Researcher: What surface does this 80-residue minibinder cover on its target, the methylated-DNA--[protein]-cysteine S-methyltransferase from Erysipelothrix?

The target sequence is MKYTEFKHGDLILYLVKDGDALCYLGNDIDEMHTMFPNALVSSDAFQIECEQLTEYFDGKRKAFTLDLQPKGTAFQESVWNILNSIPFGTAVTYSDVAEKLGDKKKVRAVASAIGKNPIMIITPCHRVLGKDGKLHGFRGGLAMKSTLLNHESITH

The starting binder is QPPQSFSEFIQSFRLQYDELEEQFLDSLSDYDEDEIEYTEEDRANNPLYIEIYRLRLEFEREAFEMGESDVESYLRALLQ

A model of the two together, with the target as the first chain:
């Protein structure tokens, strides 16, 4: 496994890939090292990922074309796959995601899976809000969720 | 750096923990589709939550037996 640091202004992110596929993007270096204790630094392995992230934060990119390999339960991976279809600048509710899975009663399990999204930003878990507009959770912290929503001009 | 066998142990534990948590959260179903939170009362005497707690204790014991000195850091990252 390989990892790199991405910087954009004051923002610092950490990326991990297994082979050619991204498996983590987060804002906590201790979390990254705990989840991927054998990952070795290699900035050269992330040129395309970092280029697309720069374009996203510069307002020049609204969708990513990257190979993703998140690792989770079958339920978690199904949830994350649904998140990948939420367009830039659009918000849905936790209940909307549960309904798309075919069971509105799974909203708590859906919220937990969204909060455990290993590839933030690129898998757009920040685009999921409570029906009251509340920011219920985000693995990178609620300040980061608010920053991403403001970047995409999503009212919250 | 921990050996790769510990890395595989961490990933296996996380998957087991997440599977049990999904079952626990599903056991709290009610008619309020907006309710994503749960309470201390929701955990009390729930057999699935007791099983999650026992799995956490097993992880702590096995990590200690593997010689990992920072078990608390691993638990915090895995159980968030």
């Amino acid at each position: 496994m390989k990892y790199t640091e991405f910087k954009h202004g004051d923002l610092i992110l950490y990326l991990v890939k297994d082979g050619d596929a991204l498996c983590y993007l987060g804002n906590d270096i201790d979390e990254m090292h705990t989840m991927f204790p054998n990952a070795l630094v290699s900035s050269d392995a992330f040129q395309i990922e970092c280029e697309q992230l720069t374009e996203y934060f510069d307002g020049k990119r609204k969708a990513f074309t990257l190979d993703l390999q998140p690792k989770g339960t079958a339920f978690q991976e199904s949830v994350w796959n649904i998140l990948n279809s939420i367009p830039f600048g659009t918000a849905v509710t936790y209940s909307d995601v549960a309904e798309k899975l075919g069971d509105k009663k799974k909203v708590r399990a859906v919220a937990s899976a969204i909060g455990k999204n290993p590839i933030m930003i690129i898998t757009p878990c920040h685009r999921v809000l409570g029906k009251d507009g509340k920011l219920h959770g985000f693995r990178g912290g609620l300040a980061m969720k608010s920053t991403l929503l403001n970047h995409e001009s999503i009212t919250h | 750096q921990p050996p790769q066998s510990f890395s595989e142990f961490i990933q296996s534990f996380r998957l087991q923990y997440d599977e049990l948590e999904e079952q626990f959260l599903d056991s709290l179903s009610d008619y309020d589709e907006d309710e994503i939170e749960y309470t201390e009362e929701d955990r009390a005497n729930n057999p699935l939550y007791i099983e999650i707690y026992r799995l956490r204790l097993e992880f702590e014991r096995e990590a200690f037996e593997m010689g990992e000195s920072d078990v608390e850091s691993y638990l915090r990252a895995l159980l968030q």

Modeller: It covers a stretch of helices and loops. The binder's first helix runs past target Thr73, Gln76, Ser112 and Lys116. The following loop lies by target Tyr94, Arg108 and His136, and the third helix meets target Thr34. These structures and binding effects, however believable, are computed rather than measured.

Researcher: What does Y17F+D34E do? Binder Tyr17 grazes target Lys116, and binder Asp34 forms a salt bridge with target Lys131.

Modeller: Predicted binding is about the same. Neither new residue keeps a steady contact, which suggests that this salt bridge is dispensable. The parent sequence, meaning the best design so far, stays.

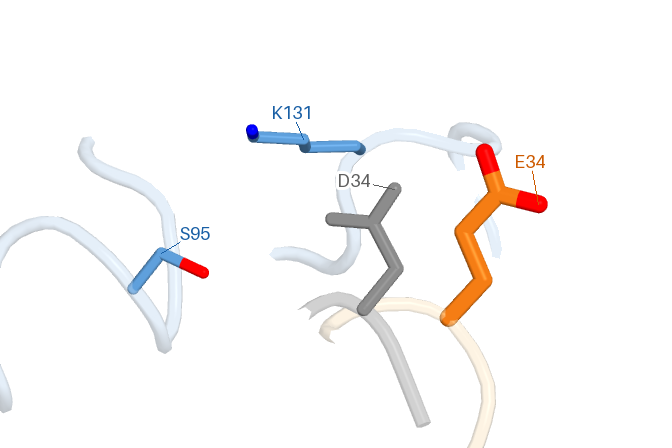
D34E near target Ser95 and Lys131, with the old side chain gray, the new one orange and target residues blue. Dashes in these pictures mark polar contacts in a single prediction; the text goes by what most predictions agree on, which may be fewer bonds.

Researcher: And E35M+E37D+S73A? Binder Glu35 brushes target Val107 and Arg108, the backbone of Glu37 hydrogen-bonds to that arginine, and Ser73 has no regular partner.

Modeller: The modelled interaction hardly changes, so nothing is kept. Met35 rests against Arg108, and Ala73 just reaches target Thr34. Asp37 preserves the hydrogen bond, as is reasonable for one made by the backbone.

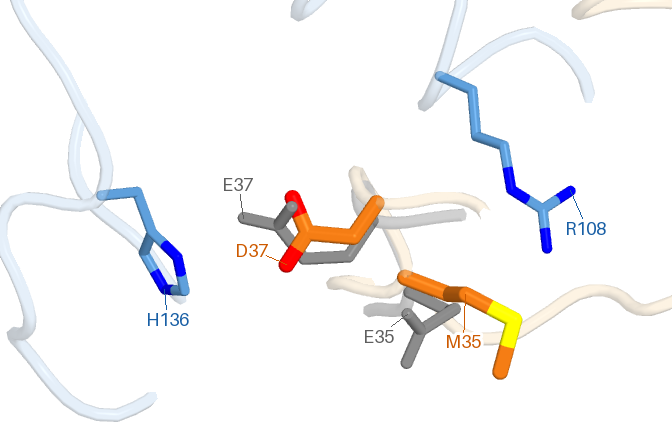
E37D and E35M with target Arg108 and His136.

Researcher: What about Q4M+E35Q? Binder Gln4 only skims target Asn38, as Glu35 does Val107 and Arg108.

Modeller: It comes out level in the prediction, and the parent sequence stands. Met4 has no lasting contact, Gln35 keeps the same faint ones, and binder Leu15 slips off target Thr73. A negative charge at position 35 seems unnecessary, even beside an arginine.

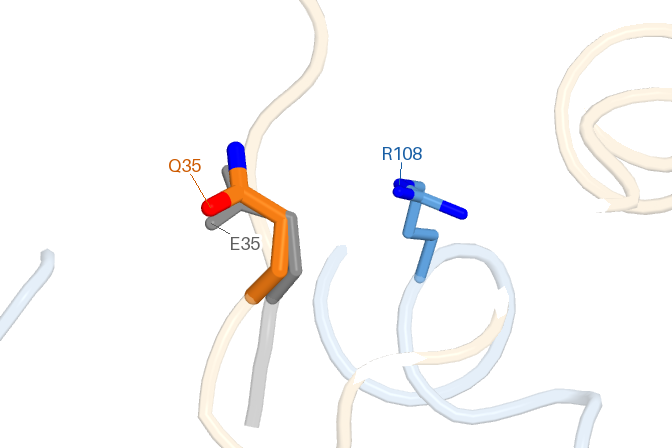
E35Q beside target Arg108.

Researcher: How does L79T fare? Leu79, in the binder's third helix, makes no steady contact with the target.

Modeller: Predicted affinity increases, and this becomes the parent sequence. The smaller, polar threonine only grazes target Lys116. The gain belongs to this edit, but the contacts don't explain it.

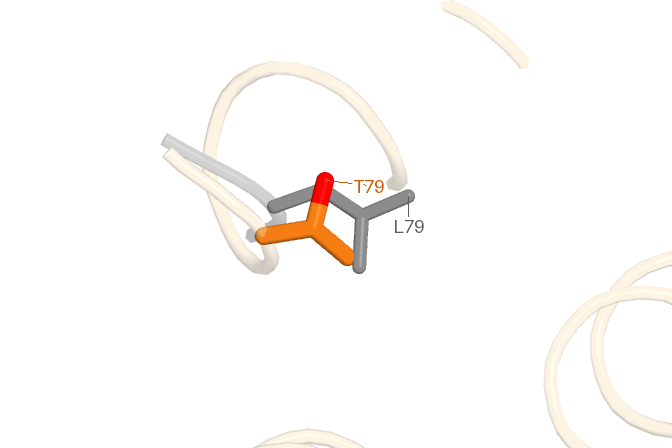
L79T, with no target residue near enough to draw.

Researcher: Take E22A+E35K+S73K+A77I. Binder Glu22 hydrogen-bonds to target Thr73 and lies against Phe75. Glu35 lightly touches target Arg108, while Ser73 skims target Thr34 and Ala77 rests on it.

Modeller: Predicted binding is stronger, and all four edits carry forward. Ile77 covers target Glu31 as well as Thr34. Lys35 brings a like charge near Arg108, but its backbone hydrogen-bonds to that arginine, as that of binder Asp30 now does. Ala22 only brushes target Phe75 and Ala109, and Lys73 still skims Thr34. Isoleucine's larger nonpolar surface may help, though no edit is isolated.

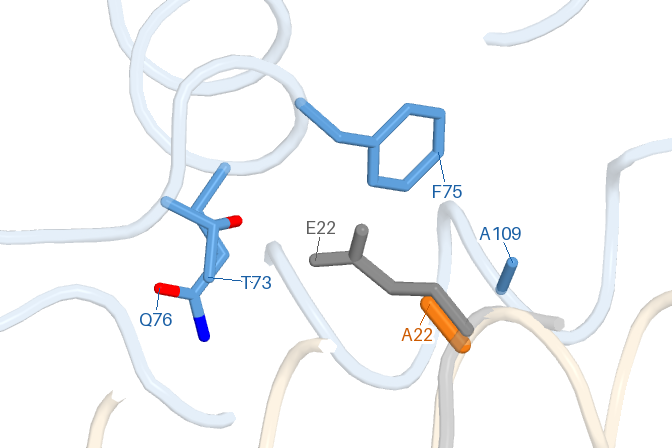
E22A among target Thr73, Phe75, Gln76 and Ala109.

Researcher: What happens with L28F+L78S? Binder Leu28 lies against target Arg108, and Leu78 against target Thr34.

Modeller: The modelled interaction gets much weaker, so both are dropped. Phe28 still meets Arg108, but Ser78 leaves Thr34 and just reaches target Lys116. Binder Gln11 and Arg14 also lose hydrogen bonds to the backbone of target Met35 and Lys71. Replacing leucine with a small polar residue may loosen the seating of the helices, although the bulkier Phe28 could share the blame.

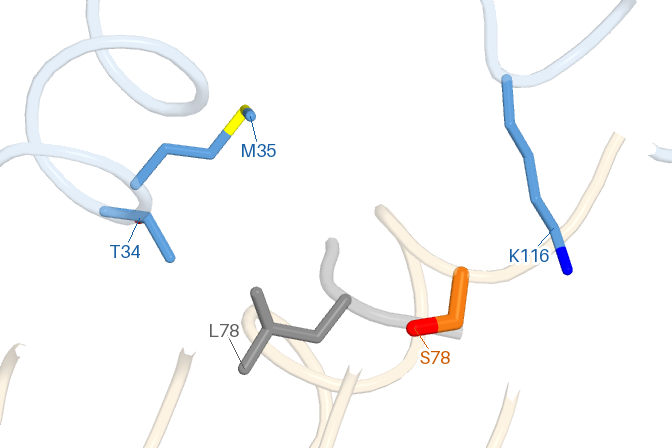
L78S with target Thr34, Met35 and Lys116.

Researcher: And Q4M+Q11A+A22D+K35M? In this parent sequence, Gln4 hydrogen-bonds to target Asn38 and Gln11 to the backbone of target Met35. Ala22 grazes target Phe75 and Ala109, and Lys35 bonds to target Arg108 through its backbone.

Modeller: This design falls behind in the prediction and is set aside. Met4 and Ala11 lose their contacts, and binder Asp30 loses its hydrogen bond and salt bridge to Arg108. Asp22 gains a hydrogen bond to target Thr73, and binder Met35 keeps the backbone bond. Methionines at 4 and 35 appeared earlier in neutral designs, so shortening residue 11 is a plausible cause, though unproven.

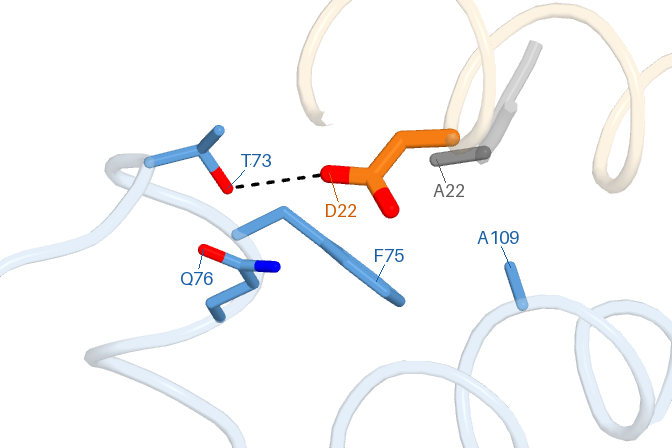
A22D with target Thr73, Phe75, Gln76 and Ala109.

Researcher: What comes of L15A+E19R+L78A? Binder Leu15 sits on target Gly72 and Thr73, Glu19 brushes Thr73, and Leu78 leans on target Thr34.

Modeller: It is less likely to bind, by the model, and the parent sequence remains. None of the new residues holds a contact. Binder Ser7 and Ile10 pick up Thr34, and Lys73 pairs with target Asp30, but other contacts with target Lys71, Gln76 and Arg108 go. Alanine is probably too short to replace the leucines' packing.

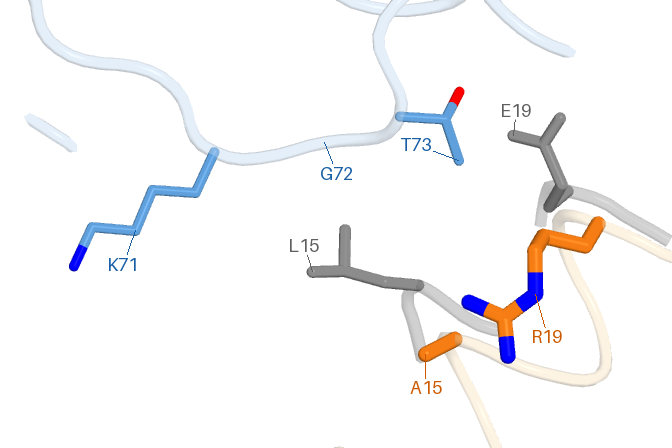
L15A and E19R beside target Lys71, Gly72 and Thr73.

Researcher: How about Q11W+Y31Q? Binder Gln11 hydrogen-bonds to the backbone of target Met35, and Tyr31 lies along target Lys104 and Lys105.

Modeller: The design comes out ahead in the prediction, and both edits are kept. Trp11 retains the hydrogen bond and adds packing against target Met35, Phe36 and Lys71. Gln31 has no steady partner, while binder Glu33 and Asp34 gain hydrogen bonds to target Ser95. Tryptophan is the likelier contributor, since it offers both an NH donor and a broad nonpolar face, but the edits come together.

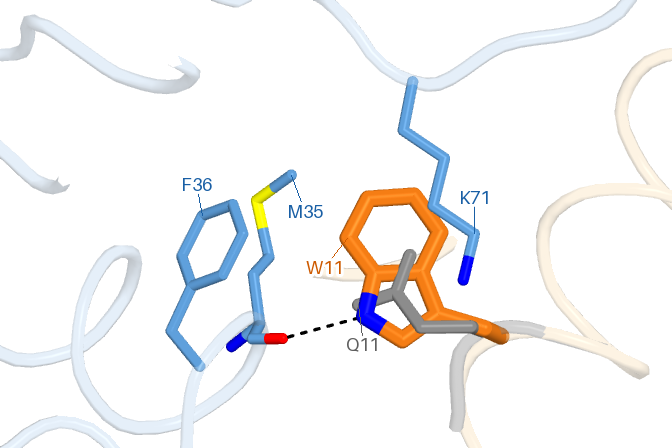
Q11W with target Met35, Phe36 and Lys71.

Researcher: What does L28A+S29K+K35H+Y74M do? Binder Leu28 and Lys35 both rest on target Arg108, with Leu28 adding a backbone hydrogen bond. Ser29 has no stable contact, and Tyr74 lies on target Thr34.

Modeller: Predicted affinity decreases, so these edits go no further. Ala28 still touches Arg108 but lacks the hydrogen bond, while His35 gains one through its backbone. Lys29 finds no partner, and Met74 stays on Thr34. Binder Asp34 lets go of target Ser95 and Lys131. The loop may sit less well without Leu28, but the cause can't be singled out.

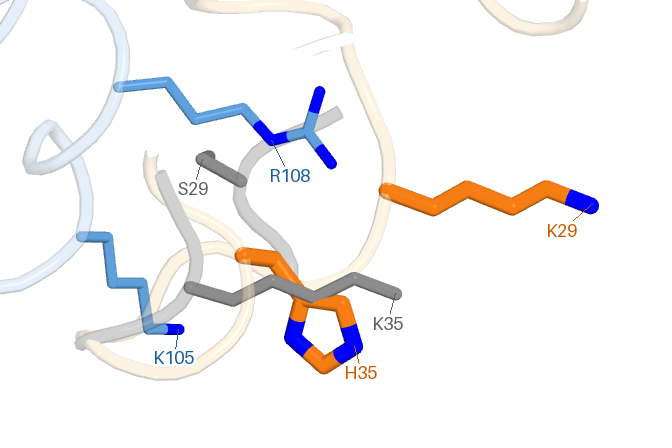
K35H and S29K near target Lys105 and Arg108.

Researcher: And S7A+A22E+Q31Y+I36L? Binder Ser7 skims target Pro37 and Asn38, Ala22 grazes target Ala109, and Gln31 lacks a steady partner. Ile36 nestles against target Tyr94, Ala111 and His136.

Modeller: Predicted binding barely moves, and the parent sequence is unchanged. Ala7 settles on Pro37, Glu22 and Tyr31 recover their earlier contacts, and Leu36 adds target Val107. Meanwhile binder Glu33 and Asp34 lose hydrogen bonds to target Ser95. Gains and losses may cancel, or these contacts may count for little.

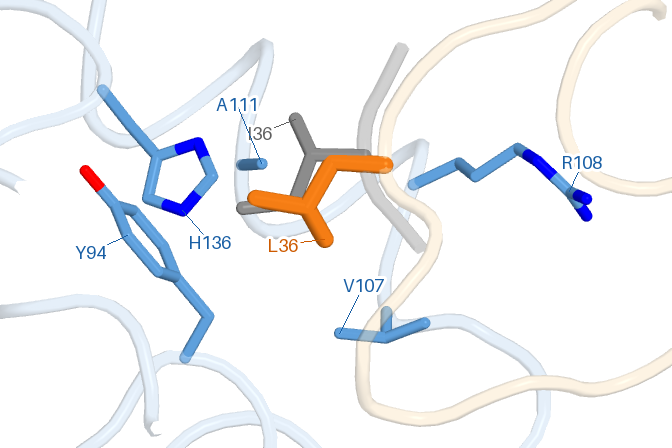
I36L among target Tyr94, Val107, Arg108, Ala111 and His136.

Researcher: What about F6E+I36L+Y38P? Binder Phe6 brushes target Pro37, Ile36 occupies that same patch by target Tyr94, and Tyr38 makes no consistent contact.

Modeller: The modelled interaction gets stronger, making this the parent sequence. Glu6 rests on Pro37, and Pro38 grazes target Arg108. Leu36 adds target Val107 and a backbone hydrogen bond to Arg108, and binder Asp30 and Gln31 also bond to that arginine, although some bonds to target Ser95 go. Proline restricts the backbone and might shape the loop around Arg108. I36L was also in the preceding, neutral design, so it may not suffice alone.

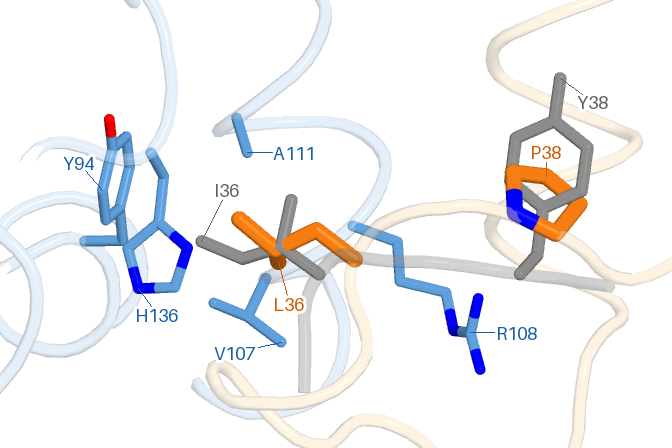
I36L and Y38P with target Tyr94, Val107, Arg108, Ala111 and His136.

Researcher: How does D26N+E37K fare? Binder Asp26 forms a salt bridge with target Lys106, and Glu37 lightly touches target Arg108.

Modeller: Predicted affinity is essentially unchanged, and neither edit is kept. Asn26 rests on Lys106 without the charge pairing, Lys37 bonds to Arg108 through its backbone, and binder Asp42 gains a salt bridge to that arginine. Charge at these positions appears flexible, perhaps because other bonds compensate.

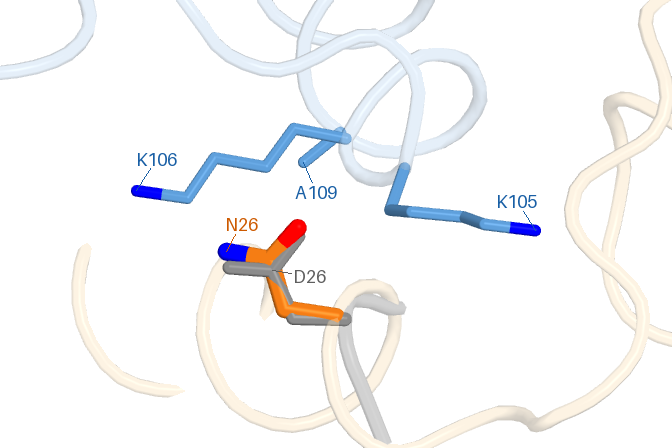
D26N near target Lys105, Lys106 and Ala109.

Researcher: And I10M+D42E+Y74D? Binder Ile10 skims target Thr34 and Met35, Asp42 just reaches target Arg108, and Tyr74 sits on Thr34.

Modeller: It is about as likely to bind, by the model, so the parent sequence holds. Glu42 forms a salt bridge with Arg108, but binder Leu28 comes away from it, and Met10 and Asp74 only graze Thr34. Either the new bridge offsets the lost packing, or neither matters much.

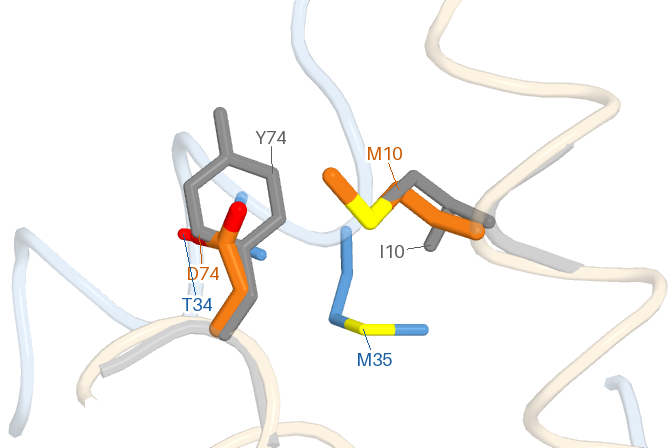
I10M and Y74D beside target Thr34 and Met35.

Researcher: What happens with L15F+I77A+Q80Y? Binder Leu15 lies on target Gly72, Ile77 spans target Asp30, Glu31 and Thr34, and Gln80 brushes target Glu31 and Lys116.

Modeller: Predicted binding is weaker, and the design is discarded. Phe15 extends to target Lys71, and Tyr80 meets target Glu31, Met35 and Arg139. However, Ala77 only skims Thr34 and Met35, and binder Tyr74 leaves Thr34. Losing isoleucine's bulk may outweigh the aromatic contacts, though the rings themselves could fit poorly.

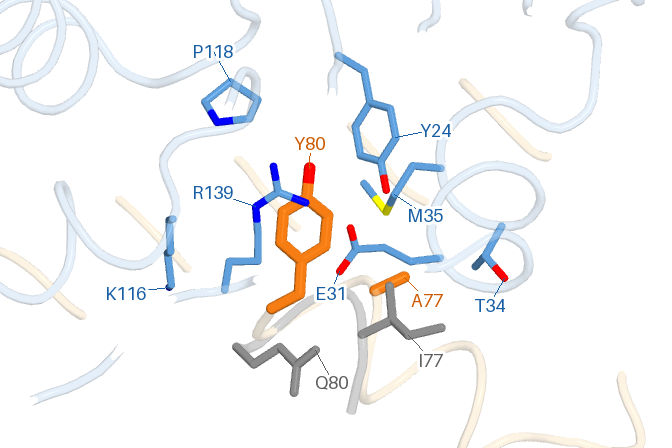
Q80Y and I77A with target Tyr24, Glu31, Thr34, Met35, Lys116, Pro118 and Arg139.

Researcher: What does Y53L do? Tyr53, in the binder's second helix, has no steady target contact.

Modeller: It ties with the parent sequence in the prediction and isn't adopted. Leu53 makes no steady contact either, which is probably why the edit matters so little.

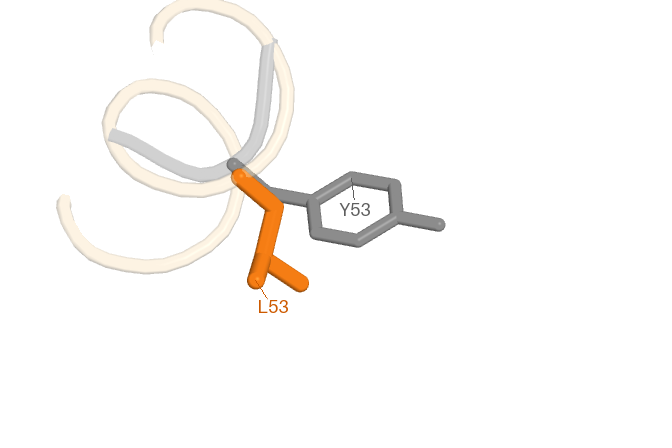
Y53L, with no target residue close enough to draw.

Researcher: Which design is best overall?

Modeller: It carries F6E+Q11W+E22A+Y31Q+E35K+I36L+Y38P+S73K+A77I+Y74's neighbour edit L79T. It comes out far ahead of the start in the prediction, with a confidently modelled interface.

Its sequence is QPPQSESEFIWSFRLQYDELEAQFLDSLSDQDEDKLEPTEEDRANNPLYIEIYRLRLEFEREAFEMGESDVEKYLRILTQ

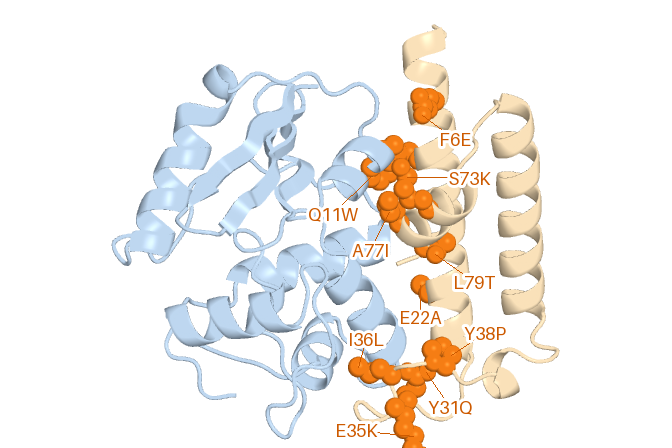
The whole final complex, with the target pale blue, the binder pale orange and side chains that differ from the start as orange spheres.

Researcher: So what does this target want from a binder?

Modeller: The predictions favor substantial nonpolar side chains around target Thr34 and Met35: tryptophan at binder position 11, which also hydrogen-bonds to the target backbone, isoleucine at 77 and leucine at 78. They also favor Leu15 on target Gly72 and, for unclear reasons, threonine at 79.

In the loop, they favor Leu28 against target Arg108, backbone hydrogen bonds to that arginine, possibly helped by Pro38, and leucine or isoleucine at 36 against target Tyr94, Ala111 and His136. Binder Asp18 and Glu21 pair with target Lys116, and Leu25 rests on Arg108 and Ala109, but these are never varied. Charges at 26, 34 and 37 look negotiable.

Avoid shrinking residues 11, 15, 28, 77 and 78, and be wary of phenylalanine at 15 or 28. Every design with such an edit has weaker predicted binding, although each carries other edits too.